The site on human myosin phosphatase Rho-interacting protein (MPRIP) poses a problem of mixed chemistry. Its strands carry aromatic and aliphatic side chains, glycines and an arginine, while its loops set acidic residues beside methionine and proline. A binder has to cover the nonpolar surface without leaving buried charges unpaired.

Target sequence: KPIYGGWLLLAPDGTDFDNPVHRSRKWQRRFFILYEHGLLRYALDEMPTTLPQGTINMNQCTDVVDGEGRTGQKFSLCILTPEKEHFIRAETKEIVSGWLEMLMVYPR

Starting nanobody (VHH): EVQLVESGGGLVQPGGSLRLSCAASGFDFSYYTMAWYRQAPGKGRELVARIWSGGVTYYADSVKGRFTISRDNAKNTLYLQMNSLRPEDTAVYYCAAKEYTGRFDYTEDAYDYWGQGTLVTVSS

This is the structural model for those sequences.
Amino acid sequence: KPIYGGWLLLAPDGTDFDNPVHRSRKWQRRFFILYEHGLLRYALDEMPTTLPQGTINMNQCTDVVDGEGRTGQKFSLCILTPEKEHFIRAETKEIVSGWLEMLMVYPR
Amino acid sequence: EVQLVESGGGLVQPGGSLRLSCAASGFDFSYYTMAWYRQAPGKGRELVARIWSGGVTYYADSVKGRFTISRDNAKNTLYLQMNSLRPEDTAVYYCAAKEYTGRFDYTEDAYDYWGQGTLVTVSS
């Protein structure tokens, strides 16, 4: 059951923000849906039936932190999992703050 | 300031066609679900058609096959092509926009922004 959603920008997989070539990569516009059991999925549009481009298991998340220092972008978050780091960016402070509130309950 | 401005309404004979436009400003049009609603005299407002940001559409049964909703994100404009018009299509047609941010409810018809409407009259 979905409990939260919205459009976000997602950094391409494997982006290394210390690598100048990677810093020029375009962020991907994705619609994110958080489900009550901790699955965070993202897709090309807001319909829940759209085939997802990917997922993040928030139950495996180790931390959710401000992303500005790593990404150079305002309103960004870093979602840390054992497998990789995920970087998301919102258009406004209000949007990123709402996502942080929803996501920060998962890290343990 | 968000604005939705409808145009293209008018008087048309049964069987005729009209194309409605809705010019949007003050928000990022490409992130919004857009819809046309209509309200006939003495009746409640009803959904005519909906188009999600990625282009998937939904139509009320009463207009399927006759009406086509579309959007041009580069021009921030929503359209409704109305063909084979009938007297029961007479109504004020409204443009509406919904931003899916935070709460996520596909069954809710509470749209965030509304235009002032354009009158369509289908009569001999």

All structures and binding outcomes here are computed, not measured. Numbering is sequential along each chain, with no antibody scheme. Each design makes one binder edit to the template, the best design so far.

## Design 1: F104V

F104V shrinks a CDR3 residue whose contacts are unknown, since the starting design has no reliable pose. Against the template, the variant ranks lower for predicted binding. It also lacks a reliable pose, so contacts cannot explain the result.

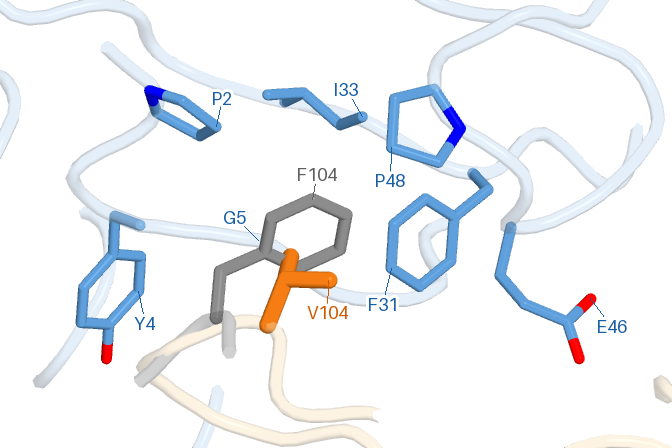
F104V, with the old side chain gray, the new one orange and target residues, including P2, Y4 and G5, blue. Only one of the repeated predictions is pictured each time, with dashes for its possible hydrogen bonds; the discussion ignores those that don't recur across predictions.

## Design 2: S53Y

S53Y puts a large aromatic ring in CDR2, where the serine's partners are likewise unknown. Predicted binding deteriorates versus the template. The placement remains uncertain and offers no structural explanation.

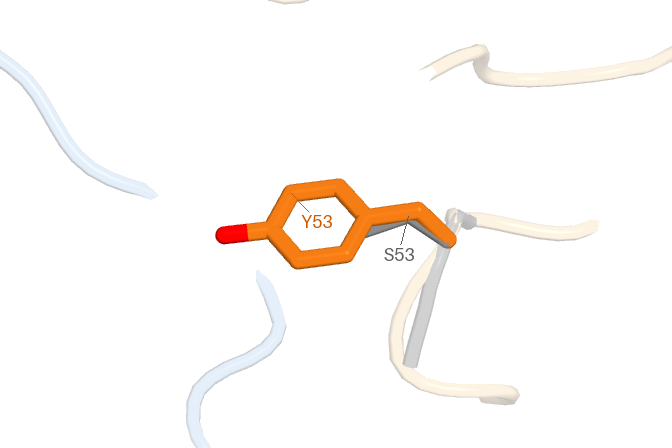
S53Y, with the old binder laid onto the new pose and no target residue near enough to draw.

## Design 3: F104M

F104M exchanges the ring, still without assignable contacts, for a flexible thioether chain. The predicted effect on binding is detrimental. No dependable pose emerges, and the starting design remains the template.

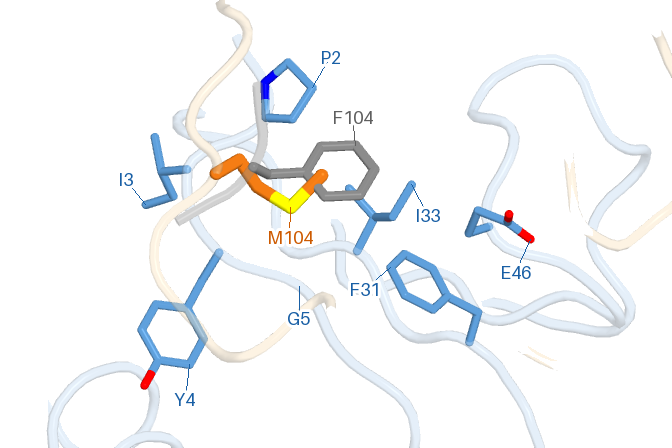
F104M among target residues including P2, Y4, G5 and I33.

## Design 4: F104I

F104I replaces the same phenylalanine with a branched aliphatic residue. The variant ranks far above the template for predicted binding and takes its place. I104 rests against target P2, Y4 and G5. Shape probably matters here: valine may be too short, phenylalanine too bulky and methionine too flexible.

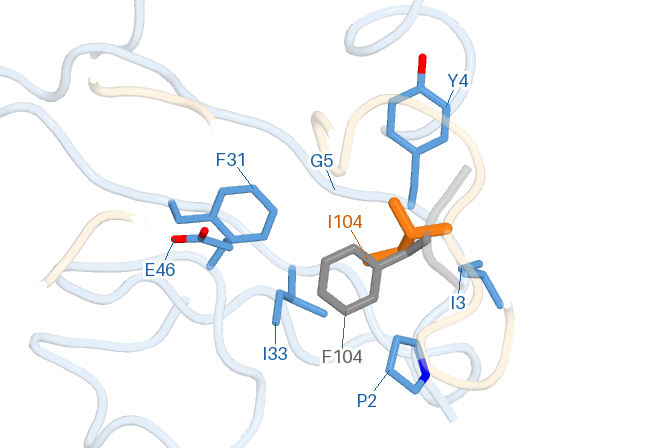
F104I beside target residues including P2, Y4 and G5.

## Design 5: R103W

R103W removes the charge from a CDR3 residue that lies against target Y4. Modelled binding deteriorates sharply versus the template. The binder can no longer be placed reliably, perhaps because a rigid indole cannot follow the path of arginine's flexible chain.

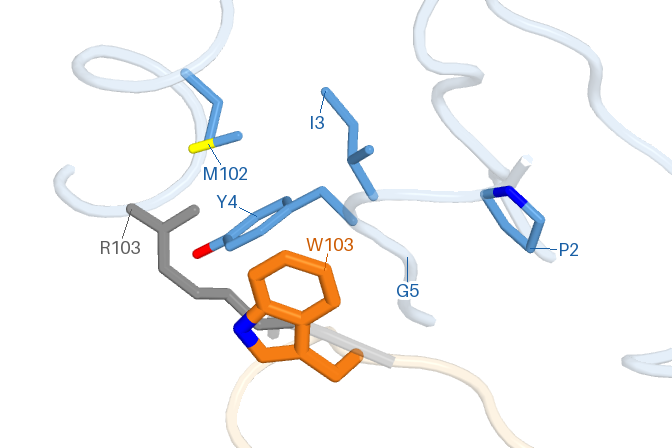
R103W with target P2, I3, Y4, G5 and M102.

## Design 6: E99L

E99L makes a CDR3 position nonpolar where the glutamate has no consistent target contact. The predicted effect on binding is strongly favorable, and the edit joins the template. L99 only grazes target W7. Elsewhere, binder S30 gains a hydrogen bond to target R29, while binder Y106 loses contact with target I33. These changes hardly explain so large a gain; removing a carboxylate may lower the cost of shedding water at the interface.

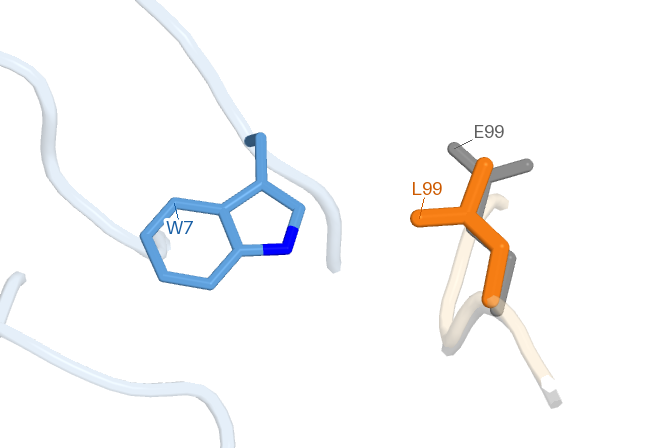
E99L next to target W7.

## Design 7: V56G

V56G removes a CDR2 side chain that leans on target M47. The variant ranks about level with the template for predicted binding and is not kept. G56 only brushes M47. Binder W52 gains packing with target P48, and binder Y31 and the G54 backbone gain hydrogen bonds to target R29 and D45, respectively. Binder S30 loses its hydrogen bonds to R29, so gains and losses plausibly cancel.

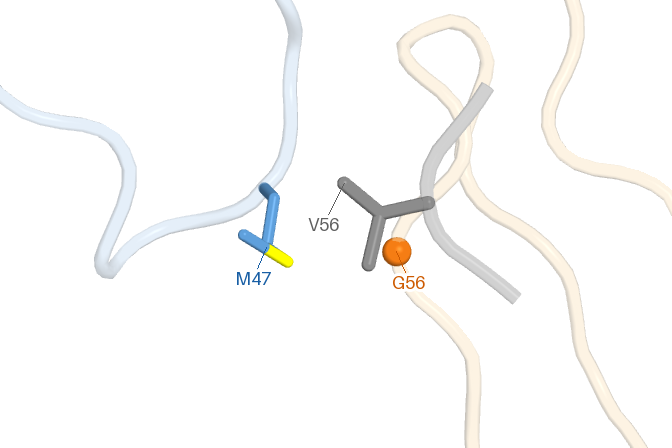
V56G beside target M47.

## Design 8: Y100N

Y100N substitutes a small amide for a CDR3 ring that sits against target F31 and E46. Predicted binding falls far below that of the template. The pose becomes uncertain, suggesting that the ring's broad surface helps seat the loop.

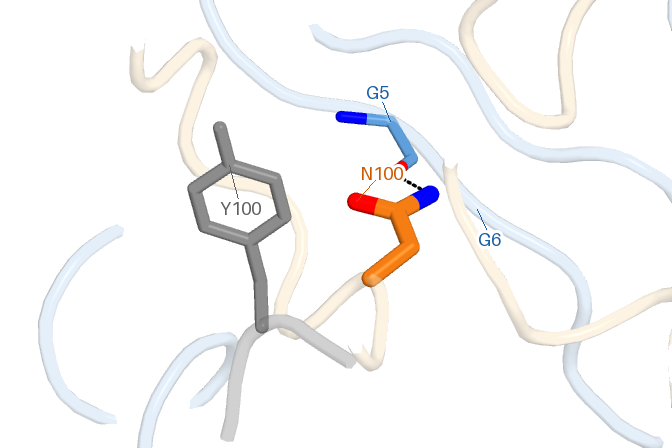
Y100N near target G5 and G6, with the old binder laid onto the new pose.

## Design 9: G55V

G55V adds a branched side chain at a CDR2 position with no persistent target contact. The computed effect on binding is severely detrimental. No trustworthy pose remains. The loop may need backbone angles or a tight fit that glycine allows.

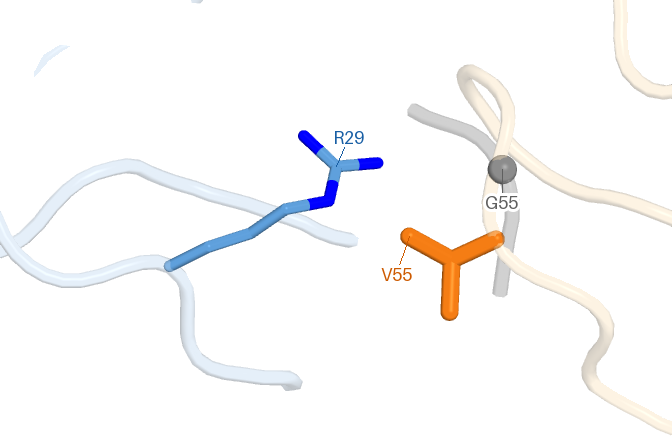
G55V near target R29, with the old binder superimposed on the new pose.

## Design 10: S30H

S30H replaces a CDR1 serine that hydrogen-bonds to target R29 through both backbone and side chain. Compared with the template, the variant ranks far lower for predicted binding. Its placement is unresolved; the imidazole may be too large to stand in for the hydroxyl beside the arginine.

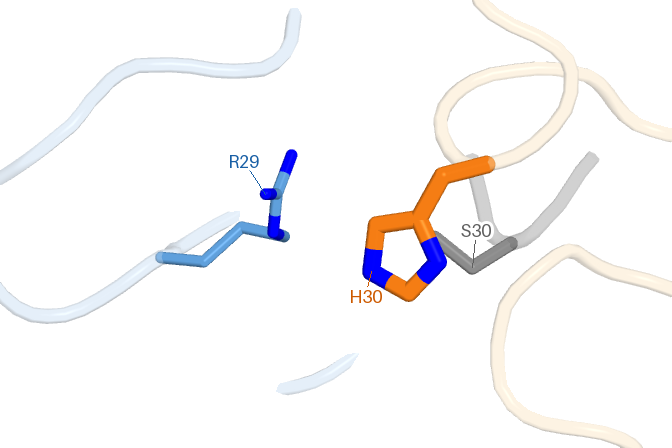
S30H beside target R29.

## Design 11: V56F

V56F enlarges the CDR2 side chain that touches target M47. Predicted binding deteriorates steeply versus the template. F56 contacts target D45 and M47. Binder I104 gains a backbone hydrogen bond with target I3 and packing with F31 but leaves P2, while binder Y106 regains target I33. Binder S30 loses its side-chain bond to target R29. The added contacts do not explain the drop, though a ring beside D45 may shield that charge from water and shift the binder unfavorably.

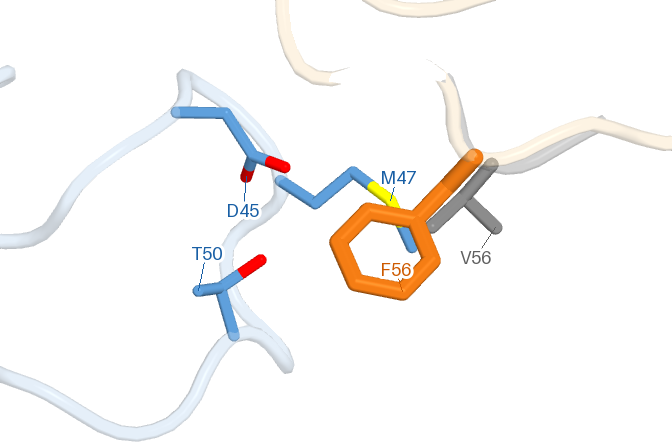
V56F with target D45, M47 and T50.

## Design 12: V56S

V56S puts a small polar residue in place of the valine lying against target M47. The predicted effect on binding is slightly favorable, and the edit is carried forward. S56 keeps the M47 contact, binder W52 reaches target P48, and the binder's G54 backbone hydrogen-bonds to target D45. Serine may let CDR2 settle closer, as glycine appears to, while preserving the bonds from binder S30.

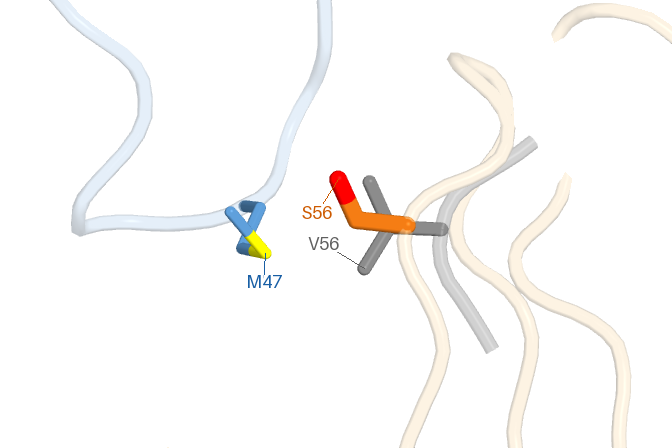
V56S next to target M47.

## Design 13: G102K

G102K adds a long, charged side chain where CDR3 forms a backbone-to-backbone hydrogen bond with target G5. The variant ranks far below the template for predicted binding. It has no credible pose, probably because such a close approach between backbones leaves little room for lysine.

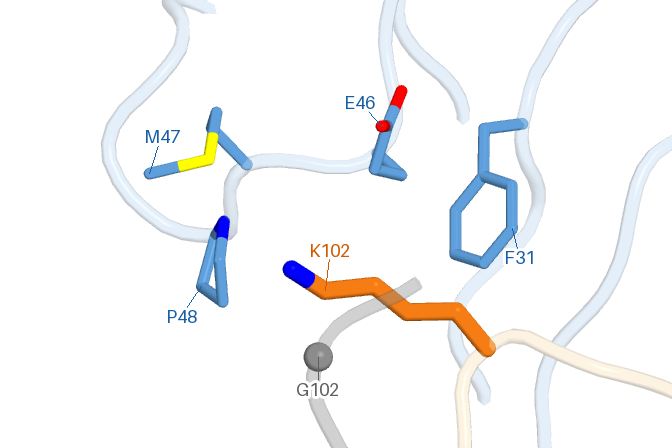
G102K with target F31, E46, M47 and P48, the old binder laid onto the new pose.

## Design 14: G55K

G55K introduces a positive charge at a CDR2 glycine that now lightly touches target D45. Modelled binding deteriorates greatly versus the template. No reliable pose supports a salt bridge. Since valine also fares badly here, the likely cause is the loss of glycine itself.

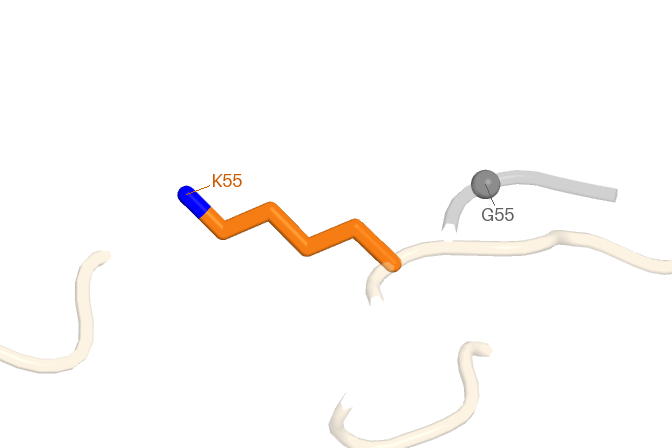
G55K, with no target residue near enough to draw.

## What the predictions favor

The best design overall is design 12, which carries V56S, E99L and F104I. It ranks far above the start for predicted binding, and its interface is modelled with confidence.

Final sequence: EVQLVESGGGLVQPGGSLRLSCAASGFDFSYYTMAWYRQAPGKGRELVARIWSGGSTYYADSVKGRFTISRDNAKNTLYLQMNSLRPEDTAVYYCAAKLYTGRIDYTEDAYDYWGQGTLVTVSS

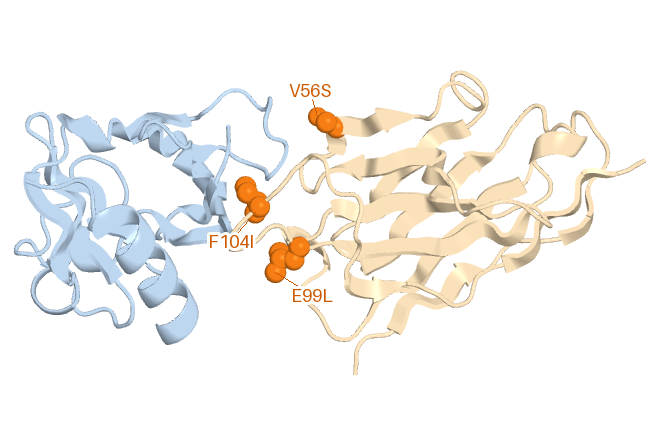
The final complex, with the target pale blue, the binder pale orange and the side chains from V56S, E99L and F104I as orange spheres.

The predictions favor a CDR3 fitted closely to the target's strands. Isoleucine is the best residue tried at binder position 104, covering target P2, Y4, G5 and I33. Binder G102 supplies backbone pairing with target G5, R103 a flexible chain against target Y4, and Y100 an aromatic surface against target F31 and E46. Binder position 99 does better with leucine than glutamate.

The target's charges are met by hydrogen bonds: R29 by the small hydroxyl of binder S30, E46 by binder T33 and S53, and D45 by the binder's G54 backbone. Binder aromatics add packing, with Y31 on target W7 and R29, W52 on target E46, M47 and P48, and Y106 on target P2, I33 and P48, although no edit tests these rings.

In CDR2, the predictions favor glycine at 55 and, narrowly, serine at 56. They argue against replacing binder G55 or G102, shrinking Y100, or placing bulky rings at binder positions 30, 53, 56 and 103.